The target is Rap1a immunity protein domain-containing protein, from Methylobacterium.

Target sequence: MTPKLYLLACSVAVLTAVPAHGQSGNVGGFGWTKCTEFDAFVGVPQGRTAILGWAMGFMSGVNVVTTARDRSFRDLSGLNADLVIGSIRAFCDAHPDASVVSAVEALQITRPVRPFIQ

Starting binder, a nanobody, with both chains numbered sequentially from the first residue shown: QVQLQESGGGLVQPGGSLTLSCAASGYTDSIYLMGWFRQAPGKENEGVAAIMLKYGPTTYADSVKGRFTISRDNAKDTVYLRMNSLKPEDTAIYYCASIRDRFGLSNRWDYWGQGTQVTVSS

In silico complex, binder last:
């Protein structure tokens, strides 16, 4: 009596293809989302949340570096989801050949520079 | 190294217009932002306008929105400040400035021109 060994390949089919277009490794995640795909991506709640989290994280990361180097940061207070998504959309409408990372860079440079006092 | 040269300053009557130019030379491939600052006598230096050279997004001080326009010439590493509806309080020395490559991750304006005088007076 040989027991049937079901090698259940627990195929966790969560092998999502991370987009690997153009230069990779210097920007991760949703920053590589192309401007032509932006409206479709944020058309579902999960895409909208992912891009918002990525954008705020990216700008915060830049601020951590500029605080260490210059004792200054770009003030992100007052940004909400609608302002961030609207800014990215406006940029992407003007630059369909760009990616979300460029739109978020453009948003950040419009923010007031503040001295870091602590 | 980058050199910045302003031109186009002068005397103008209230309500008049003036266009300033700033030409960049040297290692201009590293320029990320260009912008205009001004300093009136006895006042602190203030930002007026800035432009992201690669993509063109702009920002303005509240005091000049709707009256001033910053623009670029993609072929020449040159930015312009078109100033309309000029007021006596716009009287200042106007400085062009630039921020080098963003990969240096800095908010400090690295290179400055020598300035051009704008006088708004009857």
């Amino acid at each position: 009596m040989t027991p049937k060994l079901y090698l259940l390949a627990c195929s966790v089919a969560v092998l999502t293809a991370v987009p690997a277009h153009g230069q990779s490794g210097n920007v991760g995640g949703f920053g590589w989302t192309k401007c032509t795909e932006f409206d479709a991506f944020v058309g579902v709640p999960q895409g909208r949340t992912a891009i918002l989290g990525w954008a705020m994280g990216f700008m915060s990361g830049v601020n951590v570096v500029t605080t260490a180097r210059d004792r200054s940061f770009r003030d992100l207070s007052g940004l909400n989801a609608d302002l961030v998504i609207g800014s990215i959309r406006a940029f992407c409408d003007a630059h369909p050949d760009a990616s979300v990372v460029s739109a978020v860079e453009a948003l950040q440079i419009t923010r007031p520079v503040r001295p870091f006092i602590q | 190294q980058v050199q910045l040269q302003e031109s186009g300053g002068g005397l103008v009557q209230p309500g008049g217009s003036l266009t300033l130019s700033c030409a960049a030379s040297g290692y201009t491939d590293s320029i990320y932002l260009m912008g205009w600052f001004r300093q009136a006598p006895g006042k602190e230096n203030e930002g007026v306008a800035a432009i992201m050279l690669k993509y063109g997004p702009t920002t303005y001080a509240d005091s000049v929105k709707g009256r001033f326009t910053i623009s670029r010439d993609n072929a020449k590493d040159t930015v312009y400040l078109r100033m309309n509806s000029l007021k006596p309080e716009d009287t200042a020395i106007y400085y062009c400035a630039s921020i080098r490559d963003r990969f240096g991750l800095s908010n400090r304006w690295d290179y400055w021109g020598q300035g051009t005088q704008v006088t708004v007076s009857s």

Every structure and every binding effect described here is computed; none has been measured.

Is binding impaired by Tyr32Ser/Asn107Arg? Yes, severely, according to the prediction, so the starting design remains the template. In the template, Tyr32 in CDR1 packs against the target's Ile109. Asn107 in CDR3 packs on Thr66 and Val113, hydrogen-bonds to Ser72, and makes a backbone hydrogen bond to Asp70. The variant has no pose reliable enough to show what replaces these contacts. Serine lacks tyrosine's ring and arginine is much bulkier than asparagine, so either could plausibly be at fault.

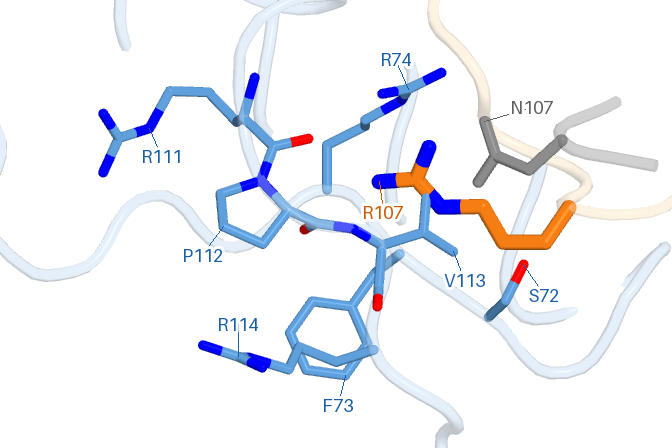
Close-up of Asn107Arg laid onto the earlier design's pose, with the old side chain gray, the new one orange and the target's residues, including Ser72, Arg74 and Val113, blue. These views use one predicted model apiece and draw its polar contacts as dashes; the discussion ignores those that don't recur across predictions.

How does Leu33Asn/Leu105Phe look for binding? Poor; a large predicted loss, and the template is unchanged. Leu33 in CDR1 rests on the target's Ile109, while Leu105 in CDR3 rests on Val65. Asparagine is polar where leucine is greasy, which probably suits Ile109 less well. Phenylalanine stays hydrophobic but is larger, and the model gives no trustworthy view of whether it fits beside Val65.

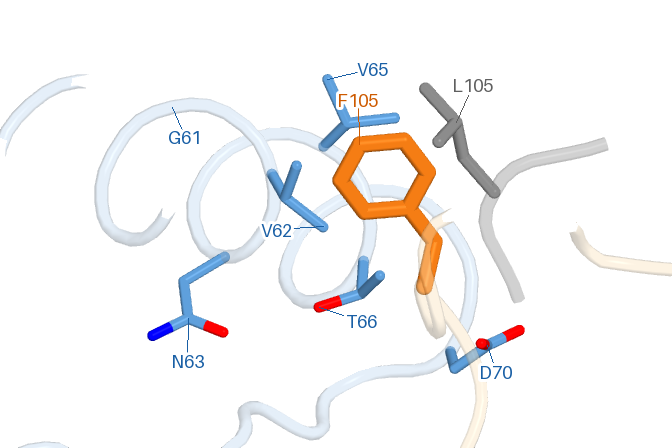
Close-up of Leu105Phe laid onto the earlier design's pose, with target residues including Val62, Val65 and Thr66.

Predict the direction in which Thr58Pro/Arg108Asn shifts affinity for the target. Downward, and by a wide margin in the prediction; the template stands. Thr58 in CDR2 only grazes the target's Thr110, whereas Arg108 in CDR3 packs on Asp70. Asparagine gives up arginine's positive charge beside an acidic residue, and proline stiffens the backbone of the CDR2 loop. Either may contribute, but the pair was tested together and its modelled pose is too uncertain to separate them.

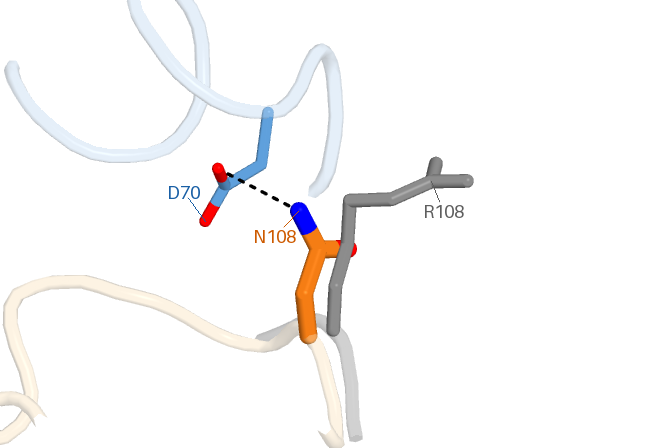
Close-up of Arg108Asn, with the target's Asp70.

Is binding impaired by Leu33Ala/Tyr55Ser/Gly104Arg? Yes, the model expects it to be badly impaired, and the template carries on without these substitutions. Leu33 covers Ile109. Tyr55 in CDR2 does more: it packs on the target's Phe91, His95 and Ser102, hydrogen-bonds to Ser102, and makes a backbone hydrogen bond to His95. Gly104 in CDR3 offers a backbone hydrogen bond to Arg69. Alanine and serine both remove bulk, and the new arginine brings a positive charge near Arg69, so the loss has several possible sources.

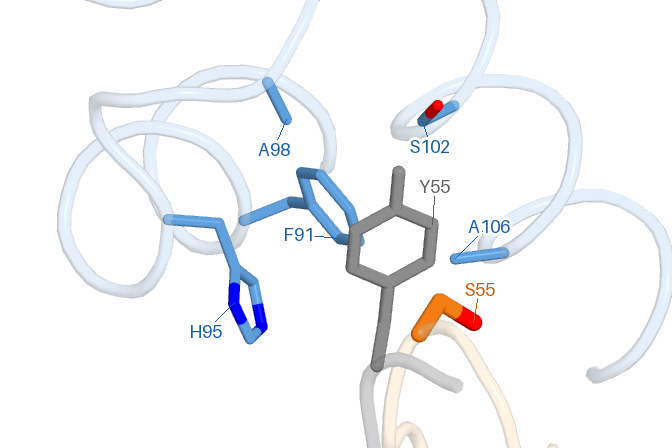
Close-up of Tyr55Ser laid onto the earlier design's pose, with target residues including Phe91, His95 and Ser102.

How does Tyr55Leu/Arg102Tyr look for binding? Unpromising: binding is predicted to fall sharply, leaving the template in place. Leucine at position 55 is hydrophobic, but it has neither the ring nor the hydroxyl that tyrosine brings to Phe91, His95 and Ser102. At position 102 in CDR3, arginine forms a salt bridge with the target's Glu105, and tyrosine has no positive charge with which to keep it. Both changes probably cost something, though their shares are unknown.

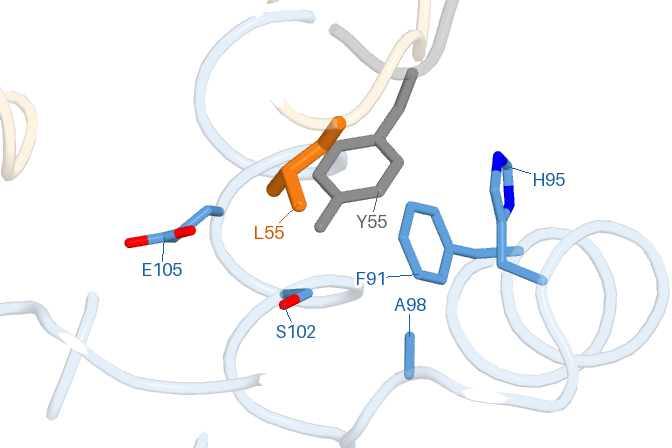
Close-up of Tyr55Leu, with target residues including Phe91, His95 and Ser102.

Predict the direction in which Tyr55His/Thr58Asn/Leu105Asn shifts affinity for the target. Steeply downward in the prediction, so the template is kept. Histidine is aromatic and polar, but smaller than the tyrosine that spans Phe91, His95 and Ser102. Thr58 has only a marginal contact with Thr110. Leu105 packs on the target's Val65, and asparagine there is likely a poor partner for a hydrophobic valine. No new contacts can be read with confidence.

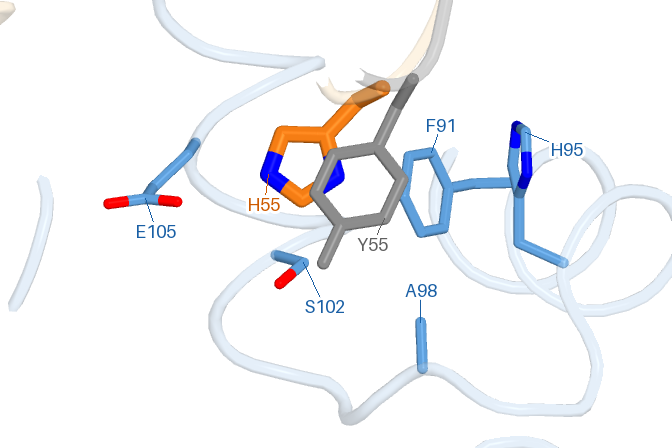
Close-up of Tyr55His laid onto the earlier design's pose, with target residues including Phe91, His95 and Ser102.

Is binding impaired by Tyr32Arg/Met52Lys/Arg102Asn? Yes, heavily, as modelled; none of the three enters the template. Tyr32 lies on Ile109, and Met52 in CDR2 lies on both Ala106 and Ile109. The substitutions put positive charges at both positions, facing a nonpolar patch of the target. Meanwhile asparagine, being neutral, cannot maintain Arg102's salt bridge with Glu105. Charge placed badly and charge removed are both reasonable suspects.

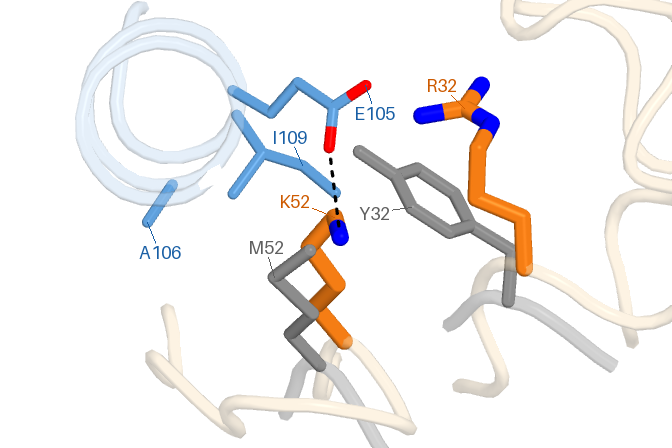
Close-up of Met52Lys and Tyr32Arg, with the target's Glu105, Ala106 and Ile109.

How does Tyr32Asp/Met52Lys look for binding? Bad; a large predicted drop, with the template unaltered. This time Arg102 is intact, so its salt bridge is not deliberately disrupted by a substitution, yet the outcome is no kinder. Aspartate replaces the aromatic ring on Ile109 with a negative charge, and lysine again replaces methionine's greasy chain over Ala106 and Ile109. Charged groups probably sit uneasily on this nonpolar surface.

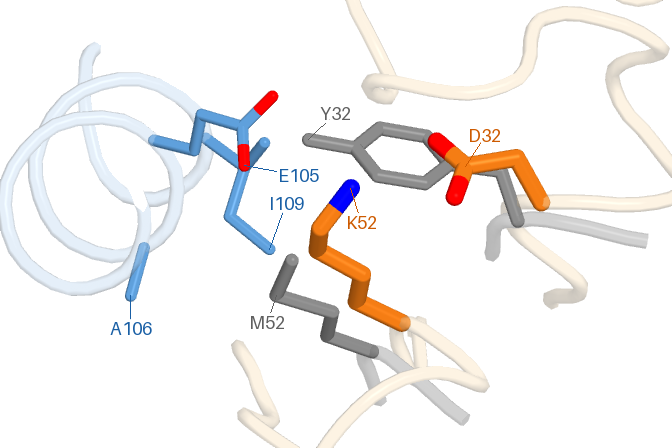
Close-up of Met52Lys and Tyr32Asp, with the target's Glu105, Ala106 and Ile109.

Predict the direction in which Tyr55Arg/Thr59Asn shifts affinity for the target. Down, and far down by the model's estimate; the template holds. Arginine is long enough to reach, but it is charged and has no aromatic ring to set against Phe91 and His95. Thr59 in CDR2 makes only faint contact with Ile109 and Thr110, so the change at position 55 looks the likelier cause, without being isolated.

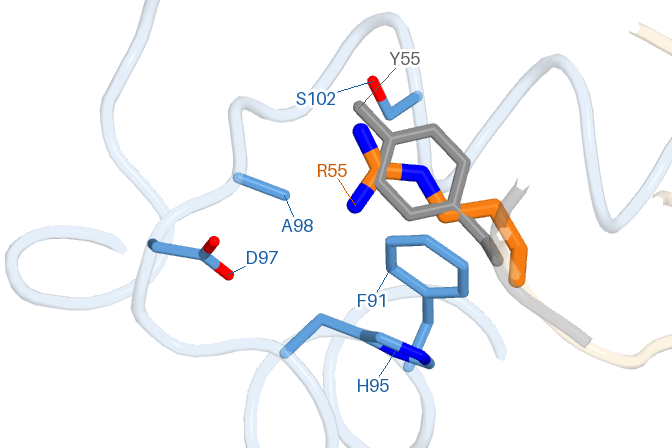
Close-up of Tyr55Arg, with target residues including Phe91, His95 and Ser102.

Is binding impaired by Tyr32Gln/Thr59Leu? Yes, a clear predicted impairment, though not among the most severe, and the template is retained. Glutamine is uncharged, but it still lacks the ring that Tyr32 lays on Ile109. Leucine adds hydrophobic bulk at position 59, where threonine just touches Ile109 and Thr110. Whether that bulk helps or hinders cannot be told from so uncertain a pose.

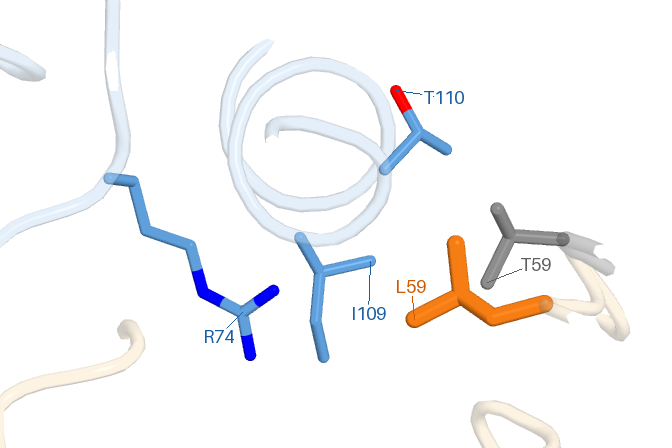
Close-up of Thr59Leu, with the target's Arg74, Ile109 and Thr110.

How does Leu33Phe/Tyr55Phe/Asn107Tyr look for binding? Discouraging: the prediction is a large loss, and the template remains. Tyr55Phe is a delicate change, keeping the ring and deleting only the hydroxyl, and with it the hydrogen bond to Ser102. The other two substitutions are bulkier: phenylalanine over Ile109, and tyrosine where Asn107 bonds to Ser72 and packs on Thr66 and Val113. Added size may be the problem, but the three effects cannot be separated.

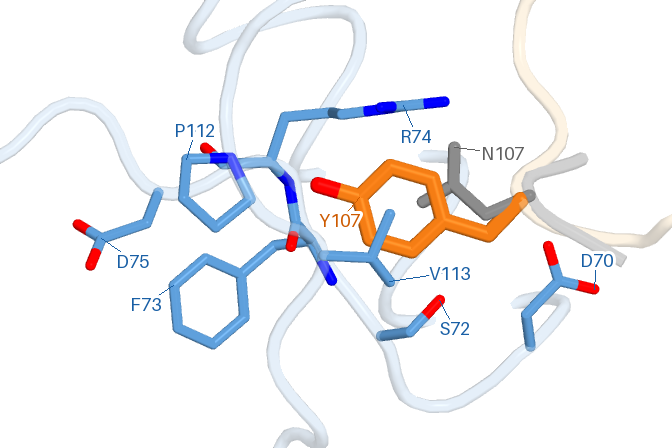
Close-up of Asn107Tyr laid onto the earlier design's pose, with target residues including Asp70, Ser72 and Val113.

Predict the direction in which Tyr55Phe/Gly104Asn/Leu105Lys shifts affinity for the target. Downward, by a plain rather than drastic amount in the prediction; the template is not replaced. Phenylalanine again forfeits the hydroxyl that reaches Ser102. Lysine swaps Leu105's hydrophobic contact with Val65 for a charged chain, a likely mismatch. Gly104 contributes through its backbone, so what asparagine's side chain does there is unclear.

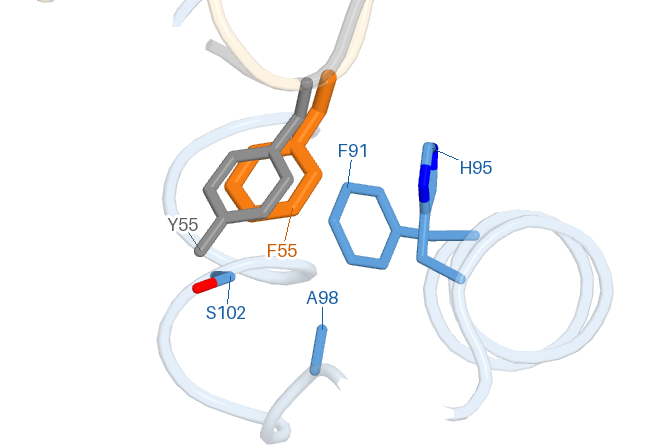
Close-up of Tyr55Phe, with the target's Phe91, His95, Ala98 and Ser102.

Is binding impaired by Asp29Ser/Thr58Pro/Arg108Thr? Yes, strongly so in the model, and the template goes forward as before. Asp29 in CDR1 has no steady contact with the target to lose. Threonine at position 108 is short and neutral, so it probably interacts less with Asp70 than arginine does. Proline at position 58 also returns here, once more beside a change at position 108, so the two remain entangled.

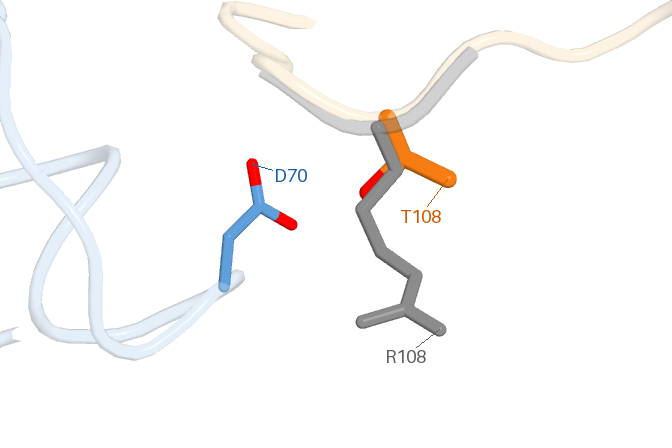
Close-up of Arg108Thr, with the target's Asp70.

How does Pro57Val/Gly104Phe look for binding? Very promising: binding is predicted to improve greatly, and both substitutions join the template. Pro57 in CDR2 packs only on the target's Ala106; Val57 packs on Ala106 and Phe91. Position 104 keeps its backbone hydrogen bond to Arg69 while gaining a large aromatic side chain. The extra hydrophobic surface plausibly helps, but the gain belongs to the pair.

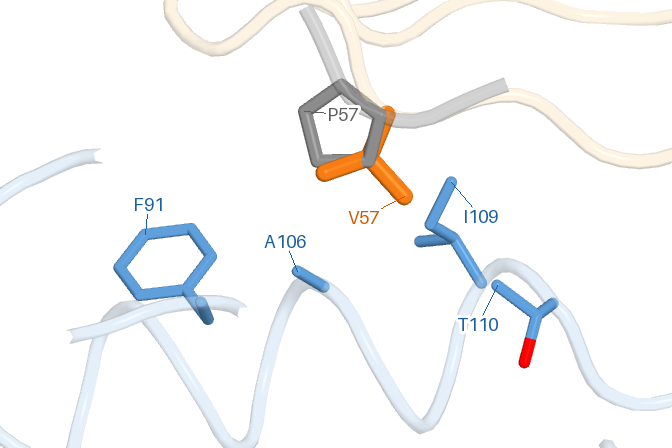
Close-up of Pro57Val, with the target's Phe91, Ala106, Ile109 and Thr110.

Predict the direction in which Met52Leu/Arg108Phe shifts affinity for the target. Sharply downward, says the prediction, so the template keeps Met52 and Arg108. Leu52 still packs on Ala106, as Met52 does. Phe108, however, merely skims Arg69 and Asp70, perhaps because a neutral ring offers little to an acidic residue. Contacts also vanish elsewhere: Tyr32 with Ile109, Tyr55 with Ala98, and Thr59 with Thr110.

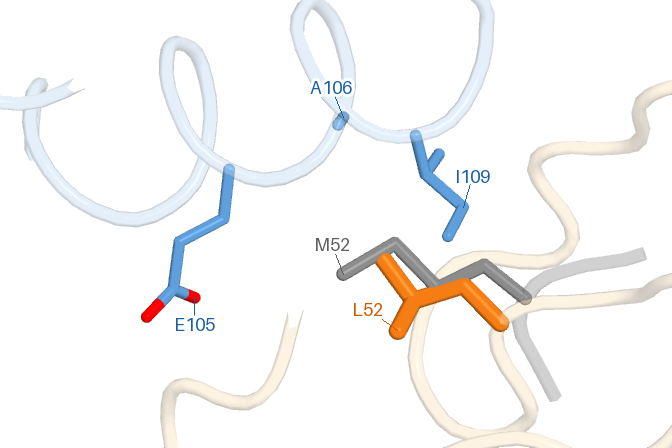
Close-up of Met52Leu, with the target's Glu105, Ala106 and Ile109.

Is binding impaired by Phe104Gly/Arg108Asn? No, it is predicted to be about the same, and the template stays as it is. Gly104 restores the starting residue and loses the steady contact with Arg69. Asn108 still packs on Asp70 and adds a hydrogen bond to it, while Leu105 picks up Val62. These gains may offset the loss, and Val57 is still present.

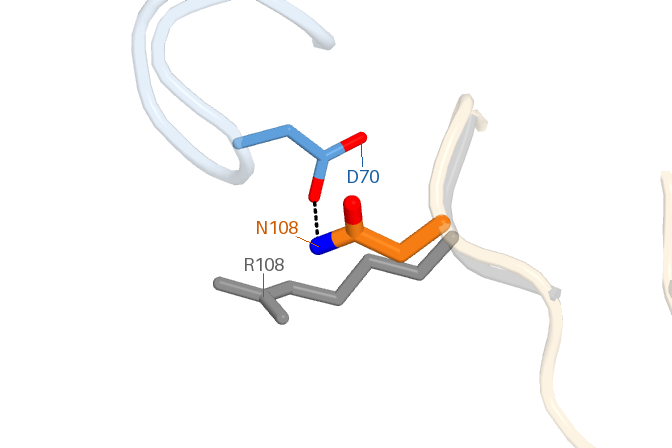
Close-up of Arg108Asn, with the target's Asp70.

How does Tyr55Val/Phe103Tyr look for binding? Weak; the model foresees a large deterioration, and the template is untouched. In the current template Tyr55 packs on Ala98 as well as Phe91, His95 and Ser102. Valine is small and has neither ring nor hydroxyl, a likely handicap. Phe103 in CDR3 has no steady target contact, so the contacts give no reason to blame it.

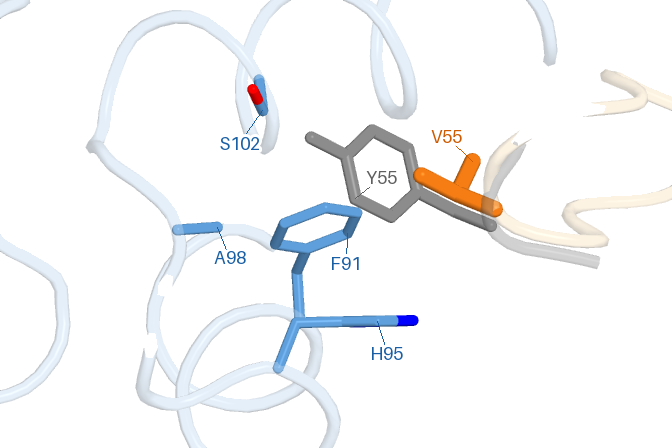
Close-up of Tyr55Val, with the target's Phe91, His95, Ala98 and Ser102.

Predict the direction in which Phe103Thr/Ser106Tyr shifts affinity for the target. Downward, with a plain predicted loss; the template persists. Ser106 in CDR3 hydrogen-bonds to Asp70, but Tyr106 packs on Val62 instead. Tyr32 gains a hydrogen bond to Glu105 and Met52 gains packing on Ile109, yet Tyr32 loses Ile109, Thr59 loses Thr110 and Leu105 loses Val65. The bulky tyrosine may be displacing its neighbors.

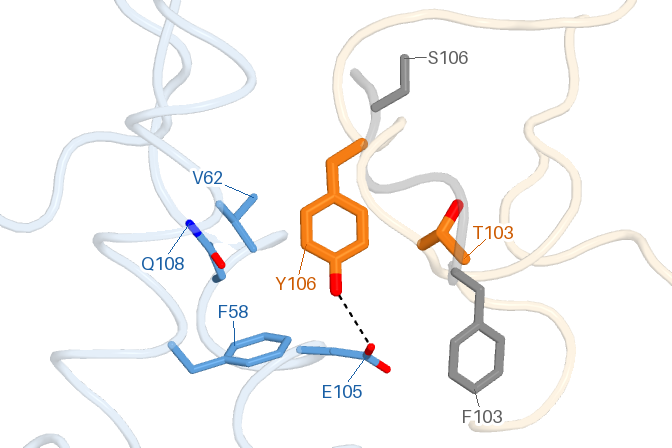
Close-up of Ser106Tyr and Phe103Thr, with the old binder laid onto the new pose and the target's Phe58, Val62, Glu105 and Gln108.

Is binding impaired by Leu53Pro/Arg100Asn/Trp109Tyr? Not at all; it is predicted to be better, and all three substitutions enter the template. None of these positions, in CDR2 and CDR3, steadily touches the target before or after. Met52 gains packing on Ile109, while Tyr32 and Leu33 lose theirs and Tyr55 loses Ala98. The contacts do not explain the improvement.

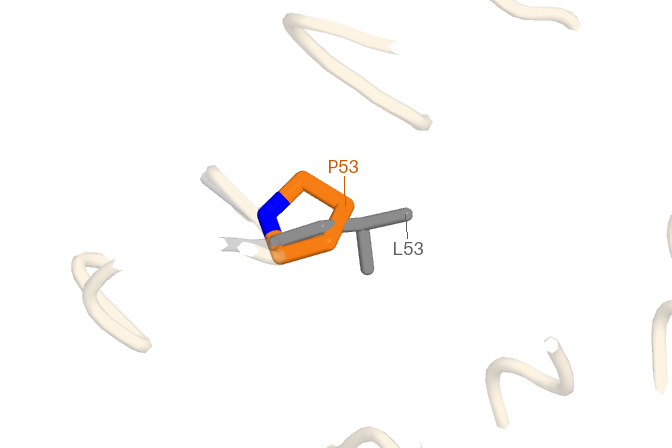
Close-up of Leu53Pro, with no target residue close enough to be drawn.

Which design is the overall best? The last template, carrying Leu53Pro, Pro57Val, Arg100Asn, Gly104Phe and Trp109Tyr, is predicted to bind far better than the starting design, with moderate confidence in its interface: QVQLQESGGGLVQPGGSLTLSCAASGYTDSIYLMGWFRQAPGKENEGVAAIMPKYGVTTYADSVKGRFTISRDNAKDTVYLRMNSLKPEDTAIYYCASINDRFFLSNRYDYWGQGTQVTVSS

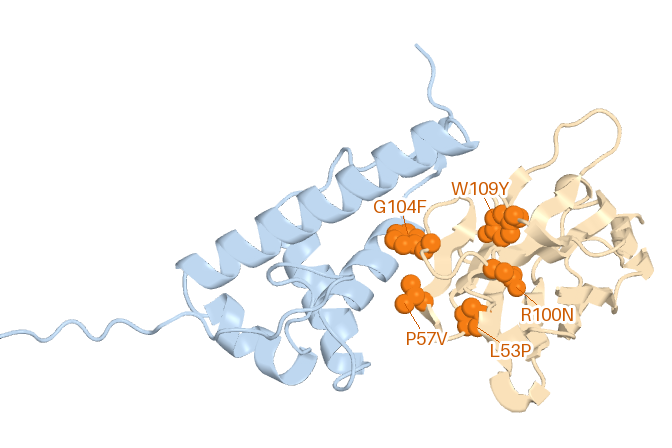
The whole final complex, with the target pale blue, the binder pale orange, and the side chains that differ from the start shown as orange spheres.

What does this target want from a binder? The predictions favor tyrosine at position 55, against Phe91, His95 and Ser102. Serine, leucine, histidine, arginine, phenylalanine and valine all accompany losses there, though always beside other changes. They also favor a hydrophobic side chain at position 52, over Ala106 and Ile109; lysine fares badly twice, and even leucine appears in a losing pair. Val57 extends the hydrophobic contact to Phe91.

In CDR3, Phe104 packs on Phe58, Val62 and Glu105 in the final model, but the near-neutral return to glycine, made alongside Arg108Asn, leaves its own value uncertain. Leu105 suits Val62 and Val65; phenylalanine, asparagine and lysine there all come with losses. Small, polar Ser106 and Asn107 suit the stretch from Asp70 to Arg74, where bulkier replacements accompany weaker predictions. Position 108 is more forgiving: asparagine is tolerated in one pairing.

The things to avoid are charges facing Ala106 and Ile109, extra bulk near Asp70 and Ser72, and, more tentatively, proline at position 58, which features in two large losses. Tyr32 and Leu33 are best left alone, since every replacement tried comes with a loss, even though neither keeps its Ile109 contact in the final model.